# Reshaping a nanobody against a PaaI family thioesterase

A tryptophan on one of its β-strands gave this PaaI family thioesterase a distinctive landmark: a broad aromatic ring flanked along the chain by arginines, with lysine-bearing loops nearby. The binder was a 121-residue nanobody. All structures were modelled, and every statement about binding is a prediction drawn from those models, with nothing measured.

Target sequence: MNNLFENDDYCFVCGKSNPIGLKARIWNREGKALIDIKIPREYQGYRGVIHGGILSTLLDEAMIYAASSISAKAVTAKIEVKFLKPVLCEREIVVMGEVVKKKKNWVIAEGRIQYKGEKEDLCKGQALIKIWEA

Starting nanobody: QVQLQESGGGVVGPGGSLRLACAFSGRTDDINLMAWFRQTPGEERDFVAAINWAGTFTSYGDFVEGRFTITRDNAKNTVNLQMNFLKPEDTADYYCAAIRLFSGGREEDYWGQGTQVTVSS

Predicted starting complex, target first:
Amino acid sequence: MNNLFENDDYCFVCGKSNPIGLKARIWNREGKALIDIKIPREYQGYRGVIHGGILSTLLDEAMIYAASSISAKAVTAKIEVKFLKPVLCEREIVVMGEVVKKKKNWVIAEGRIQYKGEKEDLCKGQALIKIWEA
Amino acid sequence: QVQLQESGGGVVGPGGSLRLACAFSGRTDDINLMAWFRQTPGEERDFVAAINWAGTFTSYGDFVEGRFTITRDNAKNTVNLQMNFLKPEDTADYYCAAIRLFSGGREEDYWGQGTQVTVSS
């Protein structure tokens, strides 16, 4: 792949300059990533419940950041999301990502969403991520 | 505002063990991660380990190589670092940190004063 996949400050999740972005601060080190965030009702699907697409976006971001902590470039090729329980807007949630397997140009990552302070998984994700150095 | 106090540092021989503790007091409801860093004179702080408030997320620096374990004790309001198989290279000041990741809120990290670990060769 060429250099089309460059970061700027407009990412919907972490970009500080995106006026409609979530502006998450993301911790990522050693193949793991953590997002702690509260999603306002403007991003709901059904009343008071975070839209599944937004949950998928958060899982993708956490898994990409986990991969980016061990590679220079990363792009999601495939994402699978399991919606186990509804996730309420206006509640603090934690989104976790982890690289679980790395092969030459590819990473398999997993993700989870929980309410802050709770251990029950509300959503789970898995991604196939292409990585490269340049 | 949270206050952090480290304890448990000391001098051990190579291969020895130490258990560091970081006591939390004050306001903790907005803390996302608790972490340990270490620093040797003239160098930048190195990431050692982190754990989230629920204990469901942990991360370790590459040099740890399975030798250290971070845990949280909710009853004692502490974050502990069990360090096993210590090497002379582990000699450093160890700092506890409380890290805030909340978007739209304050993002300032809080630091303890440090505790010295010395592994004599």
């Amino acid at each position: 792949m060429n250099n089309l996949f460059e970061n700027d400050d407009y990412c919907f999740v972490c970009g500080k300059s995106n006026p409609i972005g979530l502006k998450a601060r993301i911790w990522n080190r050693e193949g793991k990533a953590l997002i702690d965030i509260k999603i306002p009702r403007e991003y709901q699907g059904y009343r008071g419940v975070i839209h599944g697409g937004i949950l998928s976006t958060l899982l993708d971001e956490a898994m990409i950041y986990a991969a980016s902590s061990i590679s220079a470039k990363a792009v999601t090729a495939k994402i699978e999301v399991k919606f186990l329980k509804p996730v309420l807007c206006e509640r603090e949630i934690v989104v976790m990502g982890e690289v679980v397997k790395k092969k030459k140009n590819w990473v398999i990552a997993e993700g989870r969403i929980q309410y802050k302070g709770e251990k029950e998984d509300l959503c789970k994700g898995q991604a196939l991520i292409k990585i490269w150095e340049a | 505002q949270v206050q952090l106090q480290e304890s448990g540092g000391g001098v051990v021989g190579p291969g020895g063990s130490l258990r560091l503790a970081c006591a939390f007091s004050g306001r903790t409801d907005d803390i996302n991660l608790m972490a340990w860093f270490r620093q040797t004179p003239g160098e930048e702080r190195d990431f050692v380990a982190a754990i989230n408030w629920a204990g469901t997320f942990t991360s370790y620096g590459d040099f740890v190589e399975g030798r250290f374990t971070i845990t949280r004790d909710n009853a004692k309001n502490t974050v502990n670092l069990q360090m096993n198989f210590l090497k002379p290279e582990d000699t450093a000041d160890y700092y506890c940190a409380a890290i805030r990741l909340f978007s739209g809120g304050r993002e300032e990290d809080y630091w303890g004063q440090g505790t010295q670990v010395t592994v004599s060769s």

Numbering runs sequentially along each chain, with no antibody scheme applied. At the start, the binder's Leu33, Phe47, Ala50, Phe57 and Ile99 surrounded that tryptophan, the target's Trp27. CDR2 also reached the target's Lys32, Arg112 and Gln114, while CDR3 lay against its Arg25. Each design was built from, and compared with, the best one up to that point, called the parent sequence.

## Phe102Leu + Arg106Glu

With Phe102Leu + Arg106Glu in CDR3, predicted affinity was higher than for the starting nanobody. Neither original residue had held a steady contact. Leu102 now rested against the target's Glu92, while Glu106 still had no regular partner. In the binder's framework, Phe37 picked up the target's Arg29 and Phe47 its Glu30.

Exchanging a positive charge for a negative one may have suited a site rich in lysine and arginine, but the two effects could not be separated. Both substitutions entered the parent sequence.

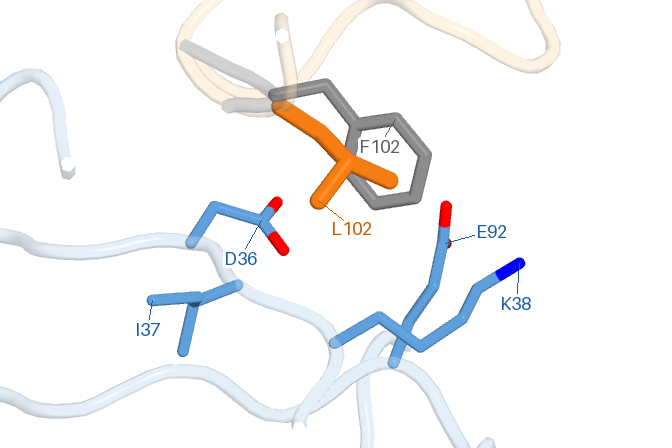
Phe102Leu, with the old side chain in gray, the new one in orange, and the target's Asp36, Ile37, Lys38 and Glu92 in blue. The close-ups each come from a single predicted structure, whose polar contacts are dashed; the text follows the consensus of the predictions, so the two can differ.

## Leu101Ile + Glu107Tyr

The CDR3 pair Leu101Ile + Glu107Tyr was expected to reduce affinity sharply. Leu101 had spanned the target's Arg25, Trp27, Leu34 and Asp36. Isoleucine kept the first two, adding Ile26 and a backbone hydrogen bond to Arg25, but let go of Leu34 and Asp36. Tyr107 left Arg25, where the glutamate had lain, to press against Trp27 and hydrogen-bond to Arg29.

Meanwhile, the binder's Ile99 lost Trp27 and its Arg100 lost a backbone hydrogen bond to Arg25. The new ring may have displaced its neighbours, and it removed a negative charge from a basic region. The parent sequence was retained.

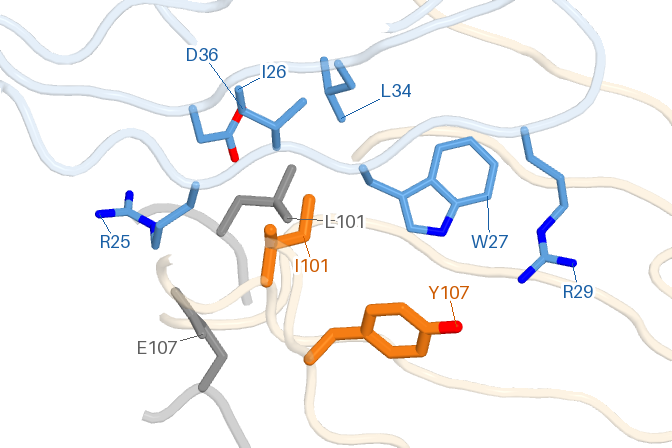
Leu101Ile + Glu107Tyr beside the target's Arg25, Ile26, Trp27, Arg29, Leu34 and Asp36.

## Arg100Val

Arg100Val, also in CDR3, raised predicted affinity. Both residues hydrogen-bonded to the target's Arg25 through their backbone, so that contact did not require arginine. Valine plausibly helped by removing a positive charge near another, and its branched shape favors an extended backbone. The binder's Asn32 also gained contact with the target's Lys116. Val100 was carried forward.

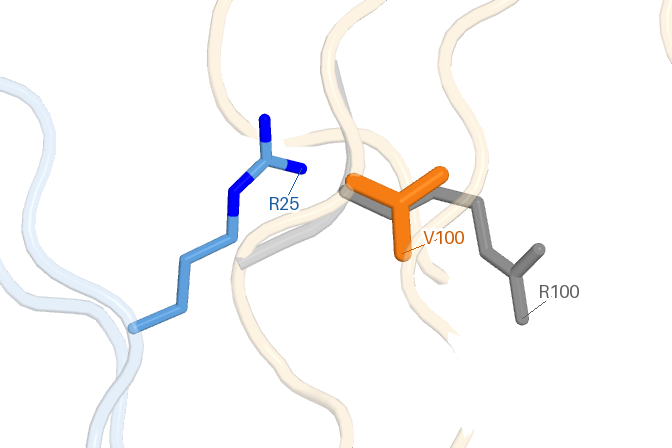
Arg100Val next to the target's Arg25.

## Asn32Asp

Predicted affinity fell steeply with Asn32Asp in CDR1. Asparagine had sat against the target's Asp36 and Lys116, whereas the aspartate version could not be placed reliably on the target. The two side chains are nearly the same size, which points to charge: a carboxylate beside Asp36 would be repelled and could not donate a hydrogen bond as an amide can. Asn32 stayed.

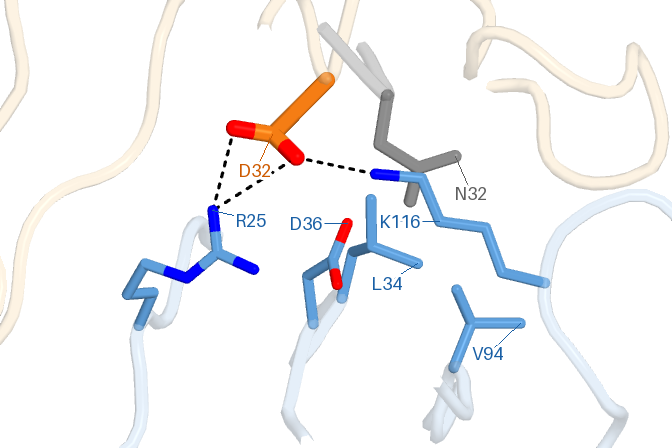
Asn32Asp among the target's Arg25, Leu34, Asp36, Val94 and Lys116.

## Gly104Ala + Asp109Ile

Together, Gly104Ala + Asp109Ile in CDR3 were expected to enhance affinity. Gly104 had lacked a stable contact, but alanine nestled against the target's Ile26 and the helix residue Tyr65, and formed a backbone-to-backbone hydrogen bond with Ala24. The binder's Ser103 and Gly105 both paired with the backbone of Ile26, and its Glu106 found a salt bridge to the target's Lys16.

There were costs. Ile109 gave up the aspartate's salt bridge to Arg25 and gained no steady partner, the binder's Ile99 slipped from Trp27, and CDR1 lost its contacts with Lys116. The newly seated loop apparently outweighed these losses, and both substitutions joined the parent sequence.

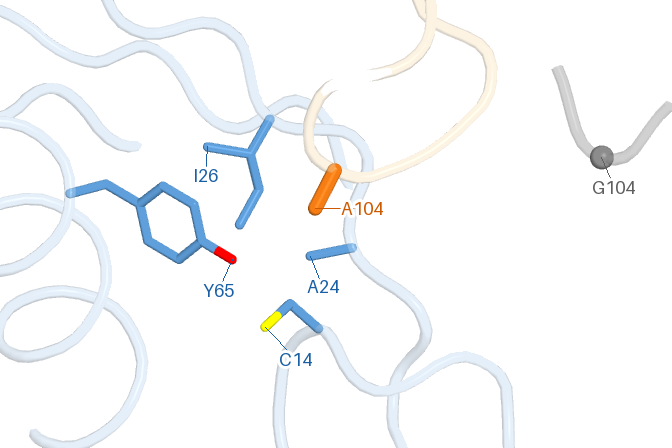
Gly104Ala near the target's Cys14, Ala24, Ile26 and Tyr65, with the old binder laid onto the new pose.

## Phe57Met

Phe57Met in CDR2 left predicted affinity about the same. Methionine preserved the ring's contacts with the target's Trp27, Leu34 and Met96, though not those with Lys32 and Ala33. A flexible nonpolar chain seemed able to cover the greasy centre of this patch about as well as an aromatic one. With no clear gain, Phe57 was kept.

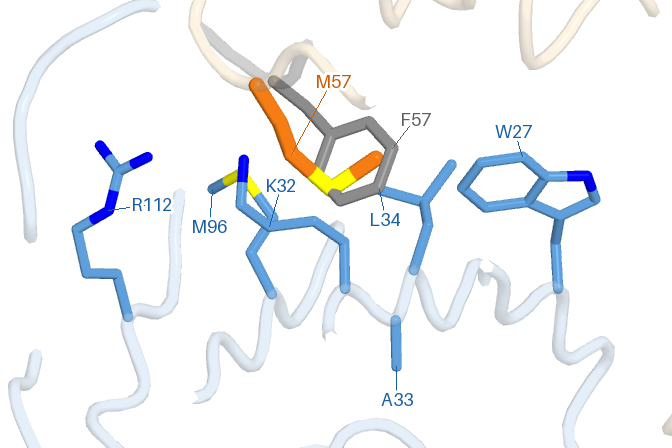
Phe57Met against the target's Trp27, Lys32, Ala33, Leu34, Met96 and Arg112.

## Ala50Tyr

For Ala50Tyr in CDR2, predicted affinity was lower. Alanine had touched only the target's Trp27, and tyrosine reached Arg29 as well. However, the binder's Phe47 and Ser59 both lost their hold on Trp27. The small alanine probably left room for several residues to share the tryptophan, an arrangement the larger ring disturbed. The substitution was dropped.

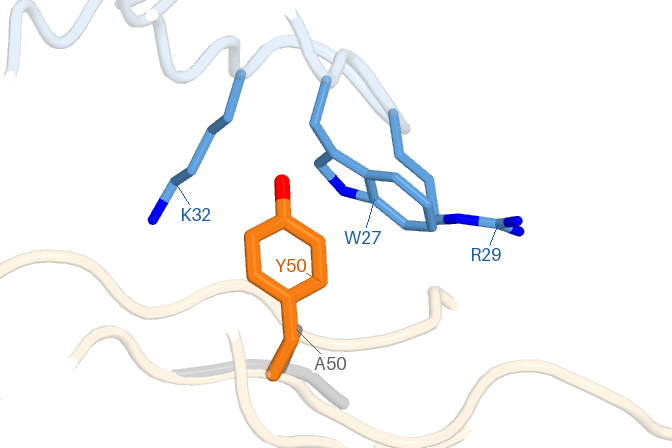
Ala50Tyr with the target's Trp27, Arg29 and Lys32.

## Ser59Gly + Leu101Ile

Combining Ser59Gly in CDR2 with Leu101Ile in CDR3 made little difference to predicted affinity. Serine had leaned on the target's Trp27, while glycine only grazed Lys32. Ile101 kept leucine's contacts with Arg25 and Trp27 and added Ile26. The binder's Glu107 gained a hydrogen bond to Trp27 and a salt bridge to Arg29.

Gains and losses may have cancelled, and neither substitution was adopted. Isoleucine's acceptability here cast suspicion on Glu107Tyr in the earlier pair, although the parent sequence had since changed.

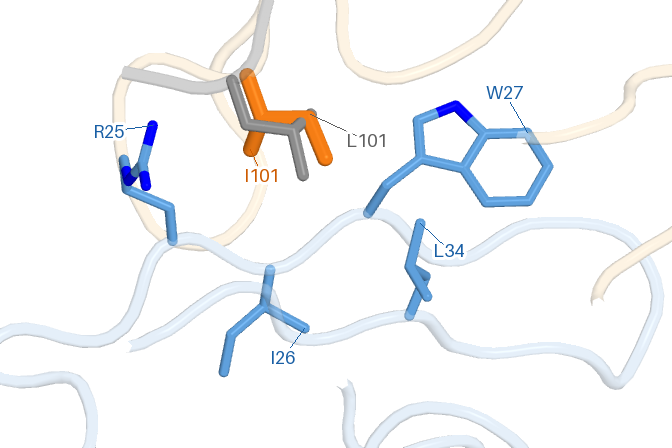
Leu101Ile beside the target's Arg25, Ile26, Trp27 and Leu34.

## Leu33Phe

Leu33Phe in CDR1 was expected to reduce affinity greatly. Phenylalanine met the same target residues as leucine, Trp27 and Leu34, and the losses appeared in CDR2. There Thr56 lost its hydrogen bonds to the target's Arg112 and Gln114, and Ala54 parted from Gly117. The bulkier ring may have wedged the surfaces apart, at a cost that a new salt bridge from the binder's Glu107 to Arg29 did not repay. Leu33 remained.

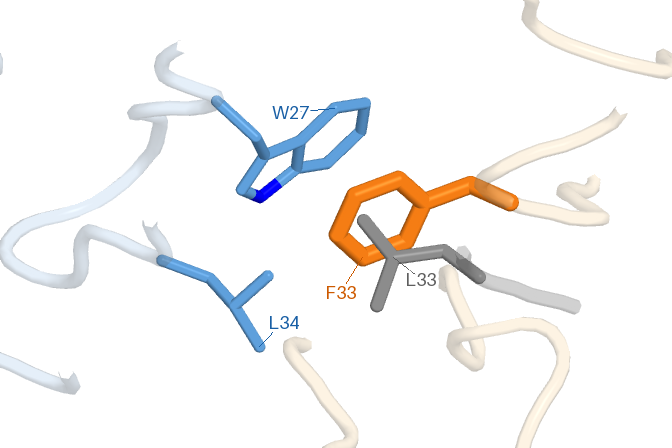
Leu33Phe facing the target's Trp27 and Leu34.

## Asn52Tyr + Ser59Asp

Predicted affinity was much lower with Asn52Tyr + Ser59Asp in CDR2. Asn52 had no consistent contact, whereas tyrosine reached the target's Leu34, Asp36, Val94 and Lys116 and hydrogen-bonded to Asp36. Asp59 stayed on Trp27, as serine had, and added Lys32.

Yet the binder's Ala54 lost Gly117, Thr56 no longer packed against Gln114, and Ser103 lost its backbone bond to Ile26. Crowding by tyrosine or the cost of burying a carboxylate against tryptophan could each have contributed. Both substitutions were discarded.

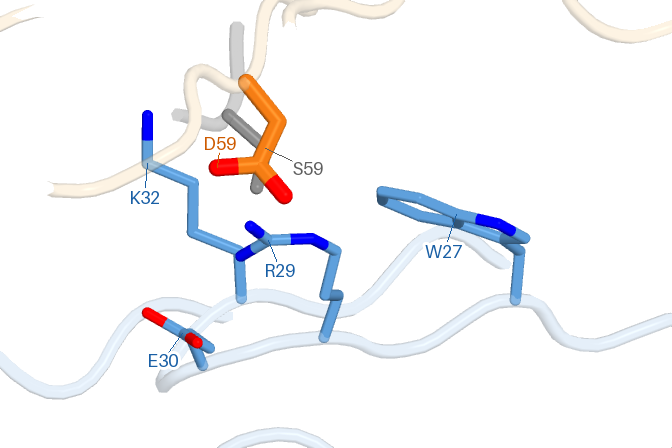
Ser59Asp near the target's Trp27, Arg29, Glu30 and Lys32.

## Leu33Phe + Ser103Ala

Pairing Leu33Phe with Ser103Ala in CDR3 gave a large drop in predicted affinity. Phe33 again met the target's Trp27 and Leu34, and the same CDR2 contacts with Arg112, Gln114 and Gly117 vanished. Ala103 kept serine's contact with the target's Lys16 but not its backbone bond to Ile26. Because Leu33Phe alone had a similarly large effect, this design said little about Ser103Ala. The parent sequence was unchanged.

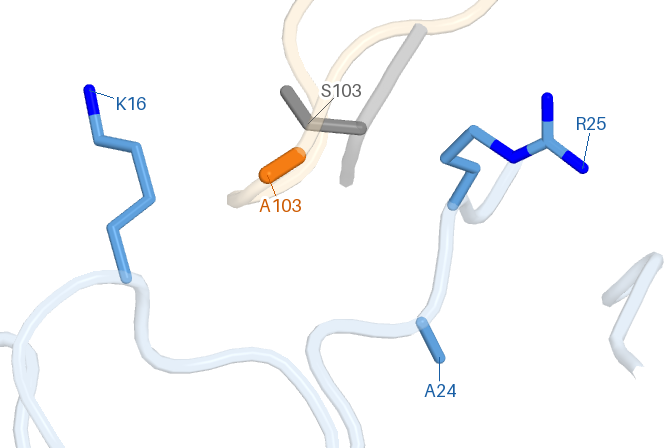
Ser103Ala beside the target's Lys16, Ala24 and Arg25.

## Leu101Asp

Leu101Asp in CDR3 lowered predicted affinity drastically. Leucine had lain across the target's Arg25 and Trp27, and with aspartate no dependable binding pose emerged. An acid might look attractive beside arginine, but leucine and isoleucine had both served here as nonpolar packing surfaces. A short, charged side chain would probably forfeit that packing and be costly to strip of water. Leu101 was retained.

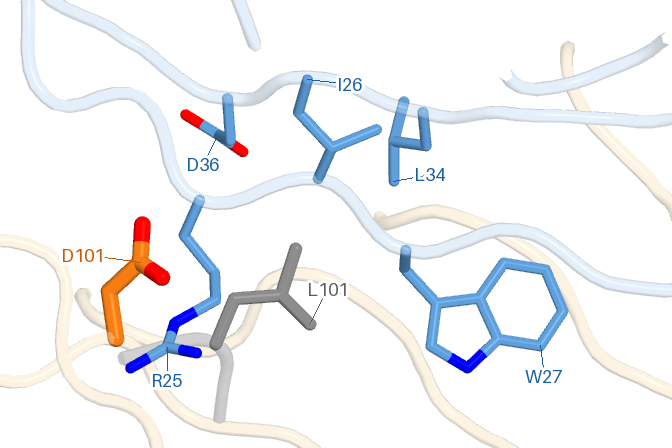
Leu101Asp among the target's Arg25, Ile26, Trp27, Leu34 and Asp36.

## Ile99Asp

A severe reduction in affinity was expected for Ile99Asp, near the base of CDR3. Isoleucine only brushed the target's Trp27 in the parent sequence, yet the aspartate design yielded no trustworthy pose. So light a contact did not explain the result. Ile99 may have supported the loop's shape, or a charge may have been unwelcome so near the tryptophan. The substitution was rejected.

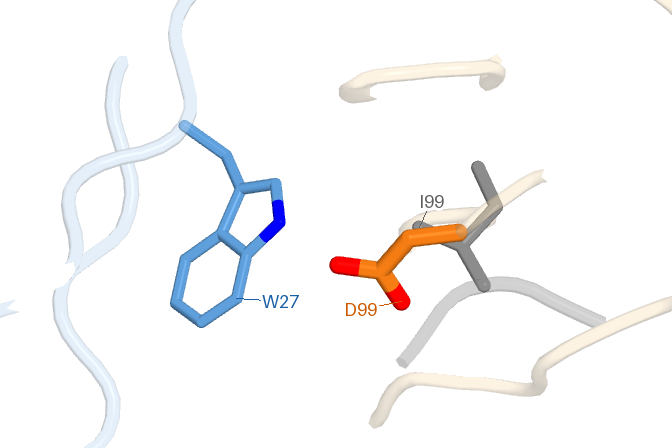
Ile99Asp near the target's Trp27.

## Trp53Asp

Trp53Asp in CDR2 was expected to enhance affinity. The binder's large tryptophan had made no lasting contact, while aspartate formed a salt bridge with the target's Lys116. This acid probably suited its position because it met an opposite charge on a loop at the rim, where it could stay partly hydrated, and it sacrificed no interface packing. Asp53 became part of the parent sequence.

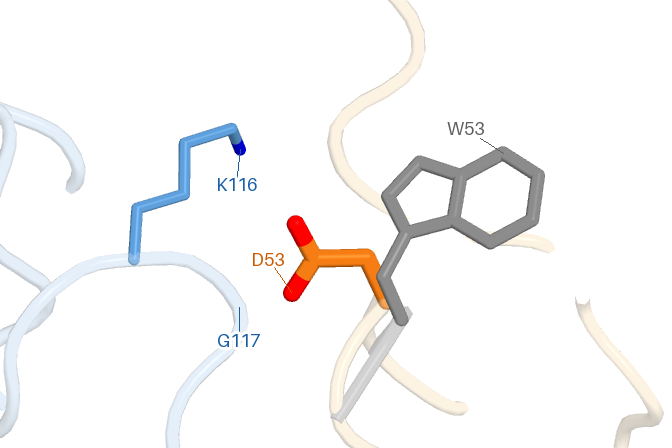
Trp53Asp beside the target's Lys116 and Gly117.

## Ala104Gly

Reversing an earlier CDR3 substitution with Ala104Gly lowered predicted affinity. Alanine had fitted against the target's Cys14, Ile26 and Tyr65 and bonded to the backbone of Ala24. Glycine merely skimmed Cys14, Lys16 and Ala24, and the binder's Ser103 and Gly105 lost their backbone bonds to Ile26.

This design isolated the contribution of a single methyl group, which likely both filled a small hollow and restrained the loop. Ala104 stayed.

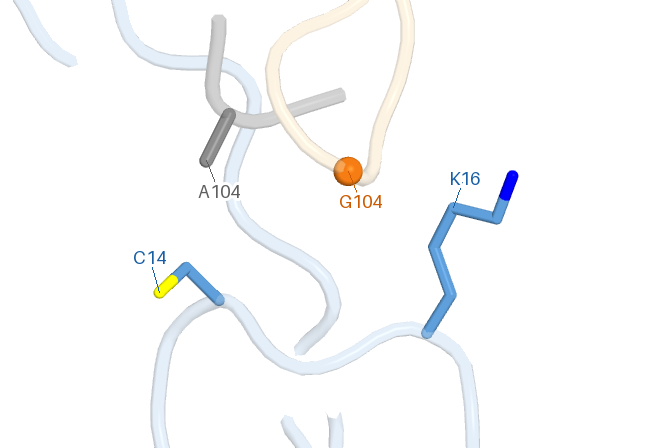
Ala104Gly near the target's Cys14 and Lys16, with the old binder laid onto the new pose.

## Ala54Ile + Ala104Val

With Ala54Ile in CDR2 and Ala104Val in CDR3, predicted affinity was lower. Ile54 extended alanine's contact with the target's Gly117 to Glu118 and Lys119, but the neighbouring Asp53 lost its salt bridge to Lys116. Val104 still touched Cys14, Ile26 and Tyr65, yet its backbone bond to Ala24 disappeared, as did those from Ser103 and Gly105 to Ile26.

Each branched side chain may have held its loop too far out for polar contacts, though neither could be blamed alone. Both alanines were kept.

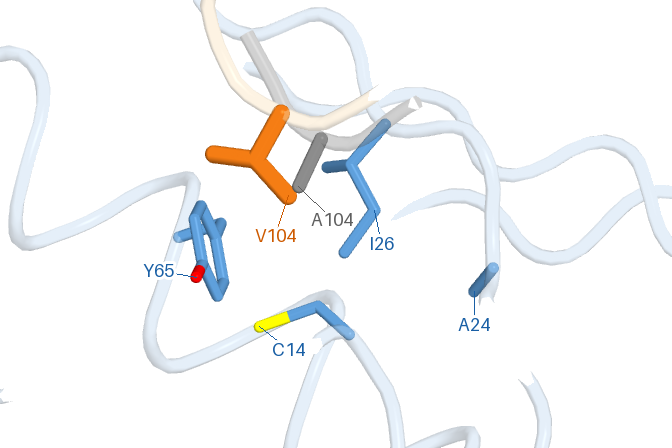
Ala104Val against the target's Cys14, Ala24, Ile26 and Tyr65.

## The resulting nanobody

The best design carried Trp53Asp + Arg100Val + Phe102Leu + Gly104Ala + Arg106Glu + Asp109Ile. Its predicted affinity was far higher than that of the starting nanobody, and its interface was modelled with confidence.

Final nanobody: QVQLQESGGGVVGPGGSLRLACAFSGRTDDINLMAWFRQTPGEERDFVAAINDAGTFTSYGDFVEGRFTITRDNAKNTVNLQMNFLKPEDTADYYCAAIVLLSAGEEEIYWGQGTQVTVSS

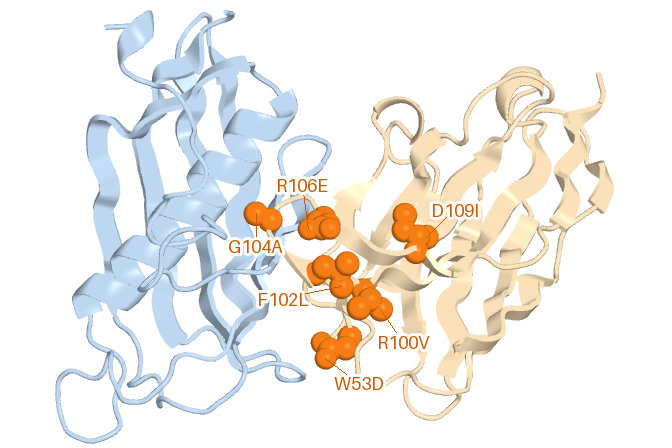
The final complex, with the target in pale blue, the binder in pale orange, and side chains that differ from the start as orange spheres.

## What this target wants from a binder

The predictions favored a close-fitting, largely nonpolar cradle for the target's Trp27. On the binder, this meant leucine at 33, Phe47, a small residue at 50, phenylalanine or methionine at 57, and an aliphatic side chain at 101, with isoleucine retained at 99.

Backbone and polar contacts secured either side. The binder's Thr56 bonded to the target's Arg112 and Gln114, and Thr58 to Lys32, while binder residues 103 to 105 paired with the backbone of Ala24 and Ile26. Alanine was preferred to glycine at 104, and valine appeared too bulky, though it was tried only in a pair.

Acids suited the rim, where the binder's Asp53 and Glu106 met the target's Lys116 and Lys16, and the designs that removed CDR3 arginines were favored. The predictions argued against aspartate at 32, which faced the target's Asp36, and at 99 or 101, near Trp27. They also disfavored aromatic rings at 33 and 50, and possibly at 52 and 107, where added bulk came at the expense of contacts the binder already had.